# Side-chain lessons from a minibinder for a Fusarium protein

The target was a transcription factor domain-containing protein from the Fusarium fujikuroi species complex, possibly just one domain of it. The binding site was largely helical, with hydrophobic side chains interspersed among polar and charged ones.

Target sequence: MAALARRYRSQETLGLAFKEFSTALEQTNARLADPATATLNATLGAVFTLGLFESIVSTGQENINSWAAHTLGTIALLRLRGLQQFGDILSRRIHIHAAYNIRISCINRAVEVPQDLIQLEEDFYEAFNFPQAVRDHYSIMNRTCSSNAEFKNGLTTELIYGAIEAKRDTDLFIQGFSPSASPV

Starting binder, 66 residues: DDDDEDREEERKFIERLLKLFFKIAAIIRQRRRERDDDDDDDAKLKIQEYIAKFLFEILIDLEKQV

Modelled complex:
């Protein structure tokens, strides 16, 4: 009786979550179709939230396909947001987080980092001086993803040391591009 | 004003995302109670905590725009 009651409550909770997901998905699609709202931070936050929901409820091949579509869509949105996303602390933080989380997801799934992300970062590095330690760490993560795809290797000493250095330089990068407190 | 209406619509959108997020969190906690606590759910919980922080920071940033 107690196990059946827990399963019923779990199904009810999931049903309520699907309801909220459907509404949020419709609103997010509308925002993505409108250039005035597509590049807002809340729109990217919605993409993250919807992606997390799908990762929880999808299984097997459906999960892989959903993850791939979501990941490519996120990359396209990061490119659409343009160089102005590096103009304030919050927008810089979410960009770096998105790029990092895509890589962590690739490592966990033993798949290569999408070329679209690599190309986006190469294009933006010419226009924006990313710290070398971050660029080096992303290069190590890319190689780890390729190795995991072929041999399913775990973390390496090189990856661990690169992550420590990249975290330090990422924190400095975020602080160094904070706008001065000037009113307009 | 039109700016106030746009800000209120953005606020309502962010609040809906937080509502969905908390329902996701409830699902993750339920799944941890039903199985071992040493797998990919720990990584999902960390991602969940980050998303919540991000959504709250957007909401705070929106409230500062006057």
């Amino acid at each position: 009786m107690a196990a059946l009651a827990r399963r019923y409550r779990s199904q009810e909770t999931l049903g309520l979550a699907f309801k909220e997901f459907s509404t949020a998905l419709e609103q997010t699609n509308a925002r993505l179709a409108d250039p005035a709202t597509a590049t807002l931070n809340a729109t990217l936050g919605a993409v993250f939230t919807l992606g997390l929901f799908e990762s929880i409820v999808s299984t097997g091949q459906e999960n892989i396909n959903s993850w791939a579509a979501h990941t490519l869509g996120t990359i396209a949105l990061l490119r659409l947001r343009g160089l102005q996303q590096f103009g304030d602390i919050l927008s810089r933080r979410i960009h770096i987080h998105a790029a990092y989380n895509i890589r962590i997801s690739c490592i966990n799934r033993a798949v290569e980092v999408p070329q679209d992300l690599i190309q986006l970062e190469e294009d933006f590095y010419e226009a924006f001086n990313f710290p070398q330690a971050v660029r080096d760490h992303y290069s190590i993560m890319n190689r780890t993803c390729s190795s995991n795809a072929e041999f399913k290797n775990g973390l390496t000493t090189e990856l661990i040391y690169g992550a420590i250095e990249a975290k330090r330089d990422t924190d400095l990068f975020i602080q160094g591009f904070s706008p001065s407190a000037s009113p307009v | 004003d039109d700016d106030d209406e746009d800000r209120e619509e953005e606020r309502k959108f962010i609040e809906r995302l937080l509502k969905l997020f908390f329902k996701i969190a409830a699902i993750i906690r339920q799944r941890r109670r039903e199985r071992d606590d040493d797998d990919d759910d720990d990584a999902k919980l960390k991602i969940q905590e980050y998303i919540a922080k991000f959504l709250f920071e957007i909401l705070i940033d929106l409230e500062k725009q006057v």

Every structure here was computed, and every verdict on binding came from a prediction, not an experiment. The binder met the target with two helices. Each variant carried mutations in the binder and was compared with the incumbent, the best design so far.

## Anchors on the two helices

The first variant changed arginine 16 to glutamate, isoleucine 24 to serine and isoleucine 27 to phenylalanine, all on helix 1. Arg16 had formed a salt bridge with target Glu20, Ile24 had met target Leu52, Phe53 and Ile56, and Ile27 had touched target Leu14. Predicted binding was weaker, and no reliable pose emerged. Charge repulsion and lost hydrophobic contact were both plausible causes.

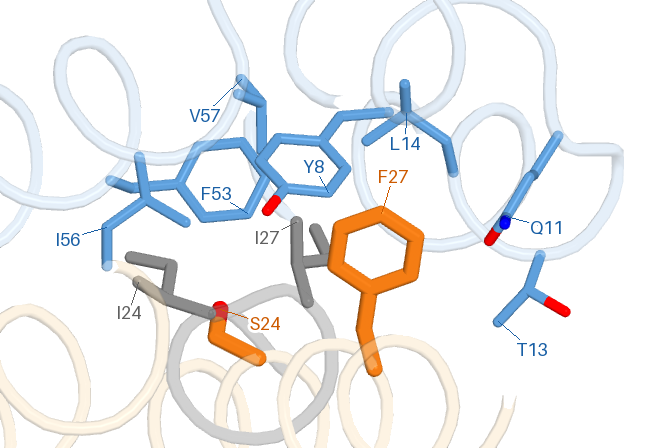
Isoleucine 27 to phenylalanine and isoleucine 24 to serine near target Leu14, Phe53 and Ile56, with old side chains gray, new ones orange and target residues blue. Throughout, dashed lines are the polar contacts of just the one model drawn; the text goes by what most predictions agree on, which may be fewer bonds.

Next came phenylalanine 21 to glutamine and tyrosine 50 to serine. Phe21 had grazed target Thr49, while Tyr50, on helix 2, had rested against target His97. The variant ranked worse and could not be placed with confidence. Losing two aromatic rings may have weakened either the interface or the binder's fold.

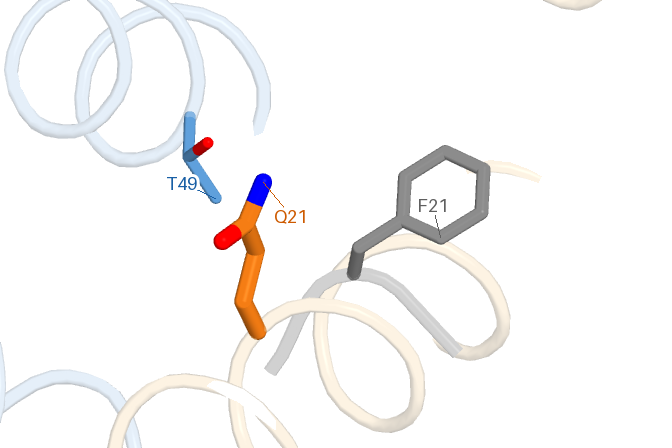
Phenylalanine 21 to glutamine beside target Thr49, overlaid on the earlier pose.

Tyrosine 50 to lysine was then paired with aspartate 61 to glutamate, the old residues having touched target His97 and Leu90, respectively. The modelled interface deteriorated, again leaving the pose uncertain. The shared loss of Tyr50 suggested that its ring was useful, although it was never mutated alone.

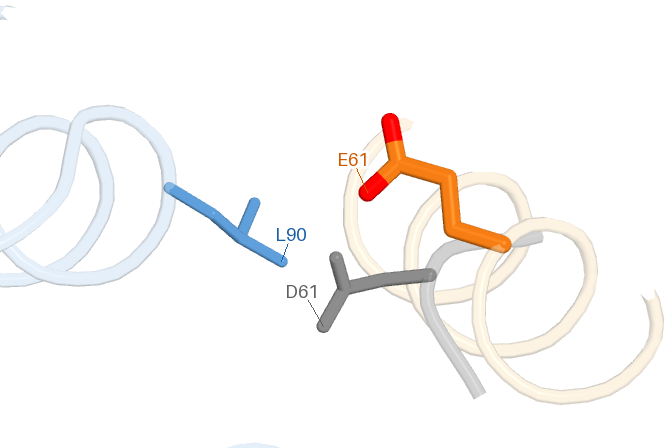
Aspartate 61 to glutamate beside target Leu90, overlaid on the earlier pose.

## Helix 1 around the target's Glu20

Lysine 23 to arginine came with alanine 26 to glutamate. Lys23 had lain along target Leu16, Ala17 and Glu20, and Ala26 had scarcely reached target Thr13. The pair was expected to enhance affinity, and this variant became the incumbent. Arg23 kept the Leu16 and Ala17 contacts, while Glu26 settled against Thr13, perhaps because its longer side chain spanned the gap.

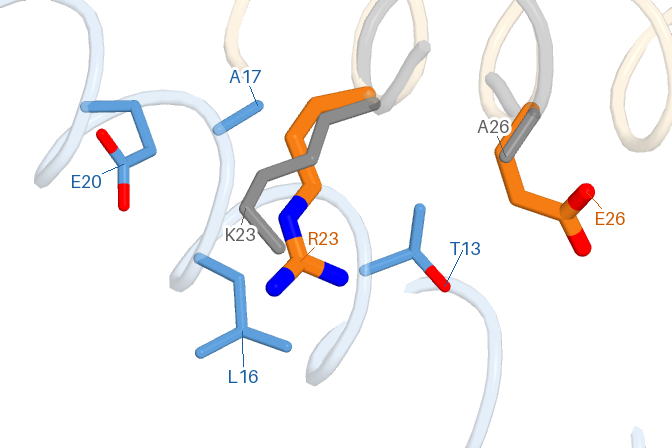
Lysine 23 to arginine and alanine 26 to glutamate with target Thr13, Leu16, Ala17 and Glu20.

The following variant combined lysine 19 to leucine, arginine 23 to serine and glutamine 48 to methionine. Lys19 had a salt bridge to target Glu20, Arg23 touched target Leu16 and Ala17, and Gln48 brushed target Leu52. Predicted binding was about the same, so the incumbent stayed. The salt bridge disappeared, but Ser23 hydrogen-bonded to Glu20 and Met48 leaned on Leu52, possibly compensating.

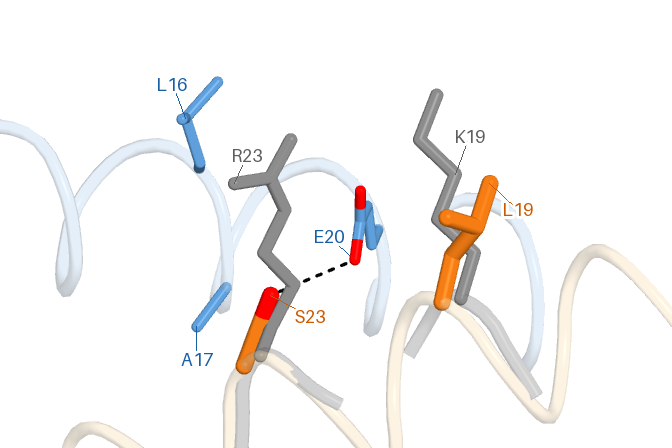
Arginine 23 to serine and lysine 19 to leucine with target Leu16, Ala17 and Glu20.

Leucine 20 to tyrosine, arginine 23 to glutamate and arginine 31 to methionine followed. Leu20 had nestled among target Glu20, Phe21 and Thr49, Arg23 lay by target Leu16 and Ala17, and Arg31 hydrogen-bonded to the backbone of target Ile56. By the model, this variant was far less likely to bind, and it had no dependable pose. Burying a hydroxyl, or placing an acid near target Glu20, could have been costly.

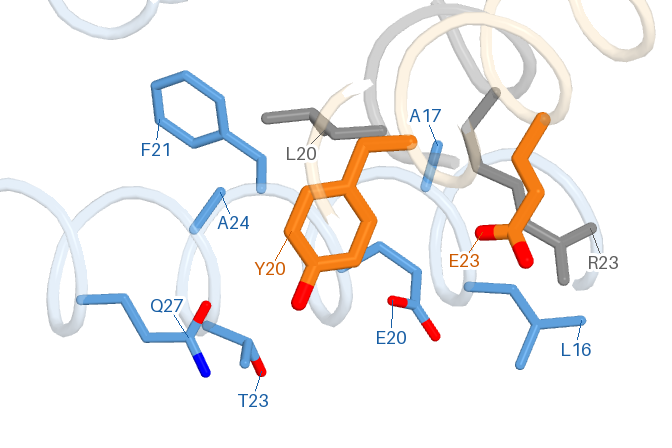
Leucine 20 to tyrosine and arginine 23 to glutamate near target Leu16, Ala17, Glu20 and Phe21.

## Helix 2 and the start of helix 1

Glutamate 10 to proline was tried with isoleucine 47 to valine and phenylalanine 54 to valine. Glu10 had a salt bridge to target Arg31, Ile47 skimmed target Leu52, and Phe54 covered target Arg93, Ile94 and His97. The modelled interface improved greatly, making this the incumbent. Pro10 had no lasting contact and Val54 kept only His97, but Val47 reached target Ile160 and Ile164, and binder Lys44 met target Leu155. The smaller side chains may have let helix 2 seat differently, though no mutation could be credited individually.

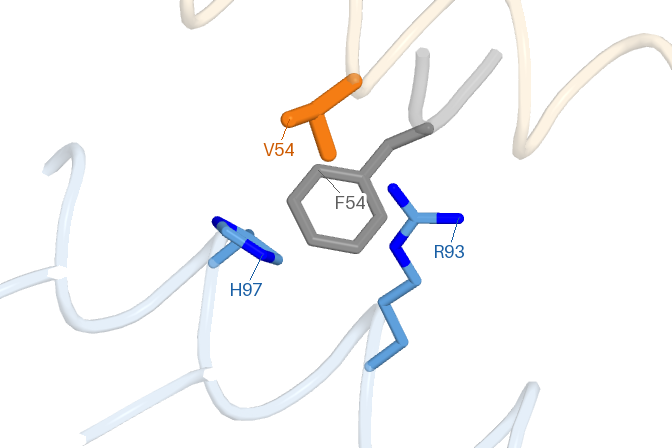
Phenylalanine 54 to valine with target Arg93 and His97, the old binder overlaid on the new pose.

Helix 2 then received glutamine 48 to glycine, aspartate 61 to serine and leucine 62 to alanine. These residues had contacted the target at Ile56, at Leu90, and at Asn41 and Ala42, respectively. The variant ranked far worse. All three replacements made faint contact at most, and the binder lost its hold on target Leu155 and Ile160. The trimming probably removed useful surface, and glycine may also have loosened the helix.

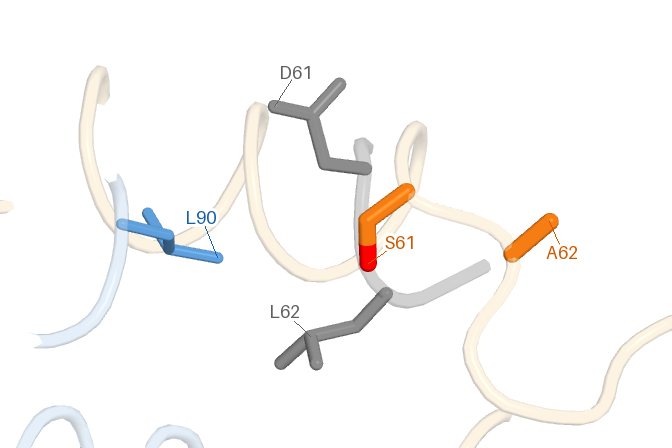
Leucine 62 to alanine and aspartate 61 to serine near target Leu90, the old binder overlaid on the new pose.

Proline 10 to leucine accompanied isoleucine 51 to glutamine. Pro10 had been essentially free of the target, whereas Ile51 had pressed against target Phe48, Leu52 and Asn101. Predicted binding was stronger, and the variant took over as incumbent. Gln51 hydrogen-bonded to Asn101, binder Tyr50 gained target Tyr100, and Leu10 lightly touched target Arg31 and Ala42. Giving Asn101 a polar partner may have helped, as may removing a proline from a helix.

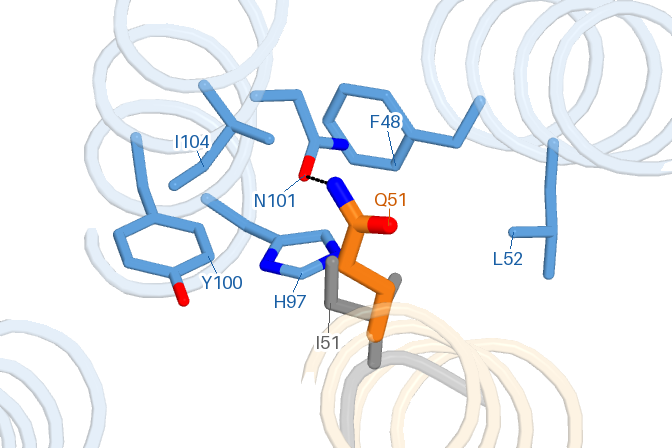
Isoleucine 51 to glutamine among target Phe48, Leu52, His97 and Asn101.

## The hydrophobic face of helix 1

Leucine 20 to tyrosine returned, now with glutamate 57 to proline. Leu20 still sat among target Glu20, Phe21 and Thr49, while Glu57 only just reached target Arg93. The modelled interface deteriorated sharply, with no trustworthy pose. Tyrosine again came under suspicion, but a proline within helix 2 could have been enough by itself.

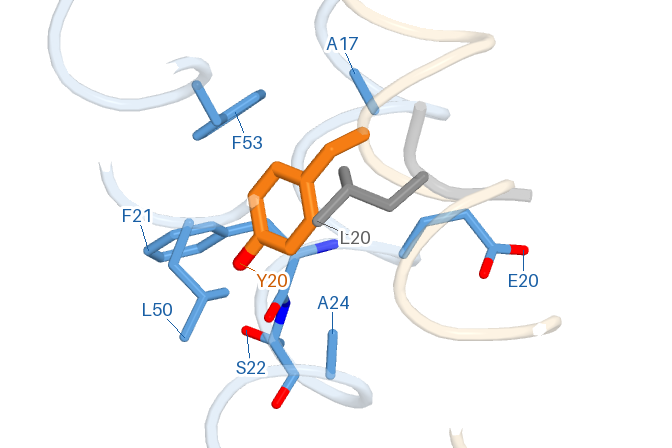
Leucine 20 to tyrosine near target Glu20, Phe21 and Phe53, overlaid on the earlier pose.

Leucine 20 to tryptophan, at that same site, was combined with phenylalanine 13 to glutamine. Phe13 had spread across target Gln27, Thr28, Arg31, Ala42 and Ala46. These mutations were expected to reduce affinity. Trp20 found room, reaching target Leu50 and Phe53 and hydrogen-bonding to the backbone of target Ala17, so bulk alone was an unlikely explanation for the tyrosine results. However, Gln13 made only glancing contacts and binder Arg16 lost its salt bridge, which may have outweighed those gains.

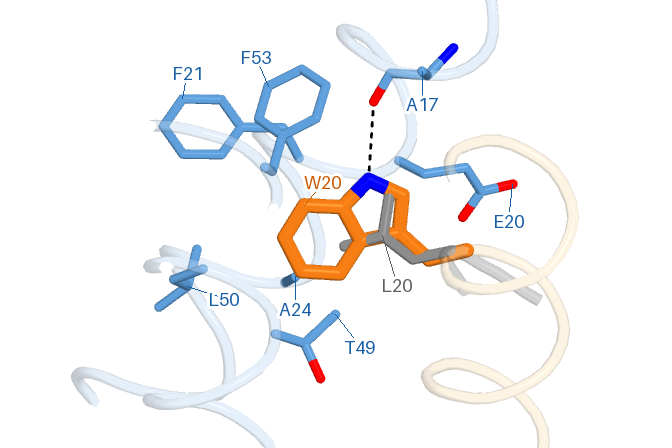
Leucine 20 to tryptophan among target Ala17, Phe21, Leu50 and Phe53.

Another variant changed isoleucine 24 to leucine and arginine 31 to isoleucine. Ile24 had touched target Thr49, Leu52, Phe53 and Ile56, and Arg31 had bonded to the backbone of that Ile56. The ranking hardly moved, and the incumbent was retained. Leu24 preserved the hydrophobic contacts, while Ile31 gave up the hydrogen bond, suggesting that it was dispensable here.

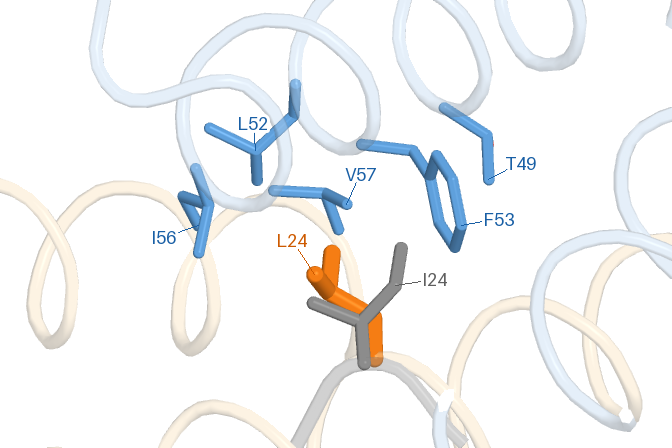
Isoleucine 24 to leucine against target Leu52, Phe53 and Ile56.

Leucine 17 to alanine was tested with lysine 46 to isoleucine. Leu17 had rested on target Ala46, and Lys46 had brushed target Ile160. The modelled interface was about as good as before, and neither mutation was kept. Ala17 still touched Ala46, and Ile46 met target Ile164. Either position 17 needed little bulk, or the new contact offset its loss.

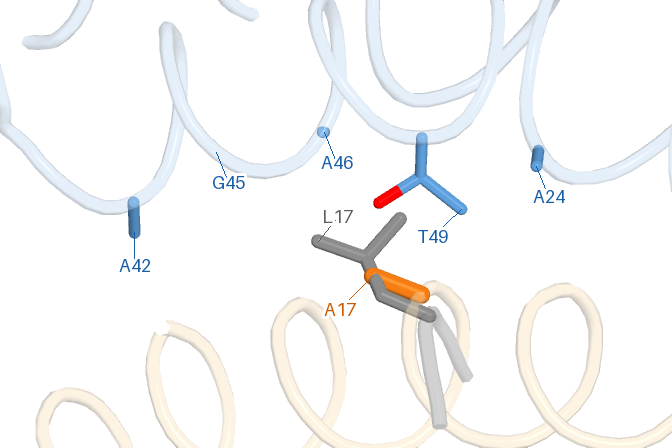
Leucine 17 to alanine near target Ala42, Gly45, Ala46 and Thr49.

Leucine 17 to phenylalanine then came with leucine 59 to lysine. Leu17 lay against target Ala46, and Leu59 had slight contact with target Thr49. Predicted binding was much weaker. The pose shifted, carrying Phe17 to target Thr49, Leu52, Phe53 and Ile56, while Lys59 found no steady partner. The ring may have been too large for its original site, or the lysine may have disturbed the packing between the binder's helices.

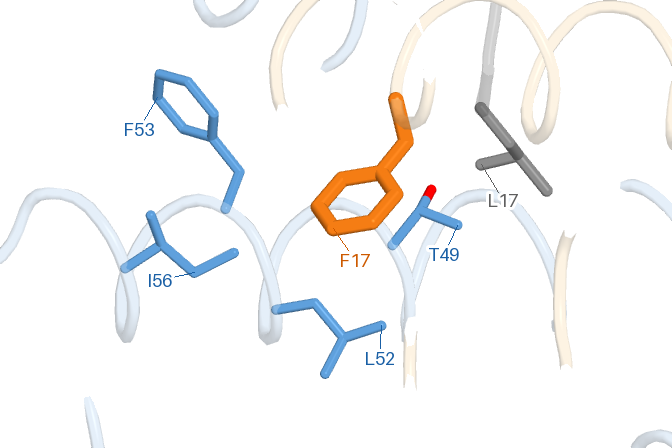
Leucine 17 to phenylalanine with target Thr49, Leu52, Phe53 and Ile56, the old binder overlaid on the new pose.

## The middle of helix 2

Valine 47 to isoleucine, glutamine 51 to isoleucine and valine 54 to phenylalanine restored three starting residues. Val47 had contacted target Ile104 and Ile160, Gln51 had bonded to target Asn101, and Val54 had touched target His97. The variant ranked far worse, and its placement was unresolved. This supported the three incumbent residues as a group, without separating their contributions.

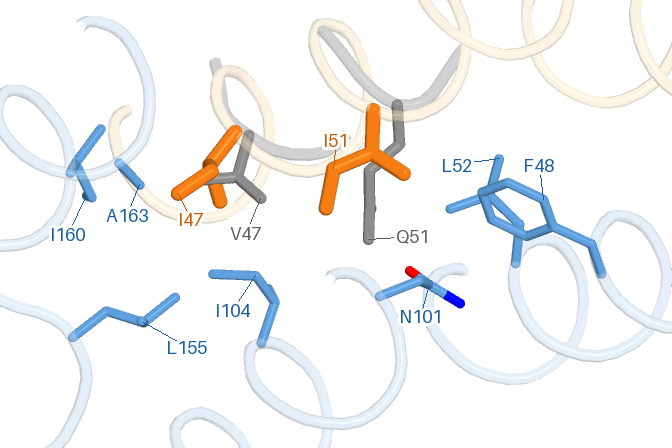
Glutamine 51 to isoleucine and valine 47 to isoleucine near target Phe48, Asn101, Ile104 and Ile160.

## The whole interface

The best design was the incumbent that introduced Gln51. It carried Leu10, Arg23, Glu26, Val47, Gln51 and Val54, ranked far better than the start, and had a confidently predicted interface.

Final sequence: DDDDEDREELRKFIERLLKLFFRIAEIIRQRRRERDDDDDDDAKLKVQEYQAKVLFEILIDLEKQV

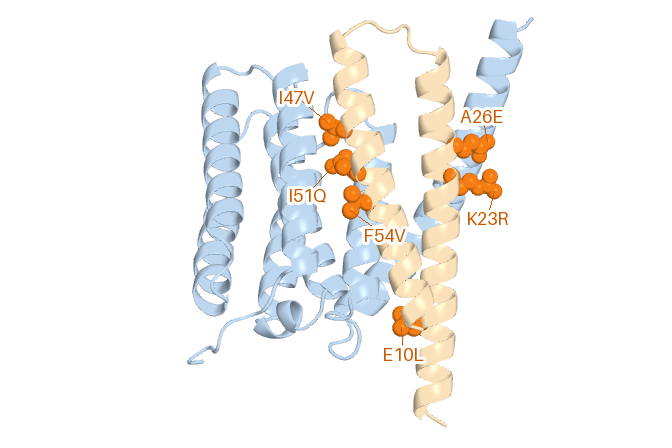
The final complex, with the target pale blue, the binder pale orange and side chains that differ from the start as orange spheres.

On helix 1, the predictions favored Phe13 over the target's Gln27 to Ala46 patch, Leu20 by target Phe21, and isoleucine or leucine at 24 against target Leu52, Phe53 and Ile56. Arg16 supplied a positive charge opposite target Glu20, and position 17 accepted leucine or alanine.

On helix 2, they favored compact valines at 47 and 54, a hydrogen-bonding glutamine at 51 facing target Asn101, and aromatic Tyr50. The hydrophobic Leu55, Ile58 and Leu62 extended the contact from target Phe48 to Leu90.

Since the mutations always came in groups, the cautions were tentative. The predictions disfavored acids at 16 or 23, serine at 24, phenylalanine at 17, tyrosine at 20, glycine or proline within helix 2, shortened side chains at 61 and 62, and bulkier hydrophobic residues across 47, 51 and 54.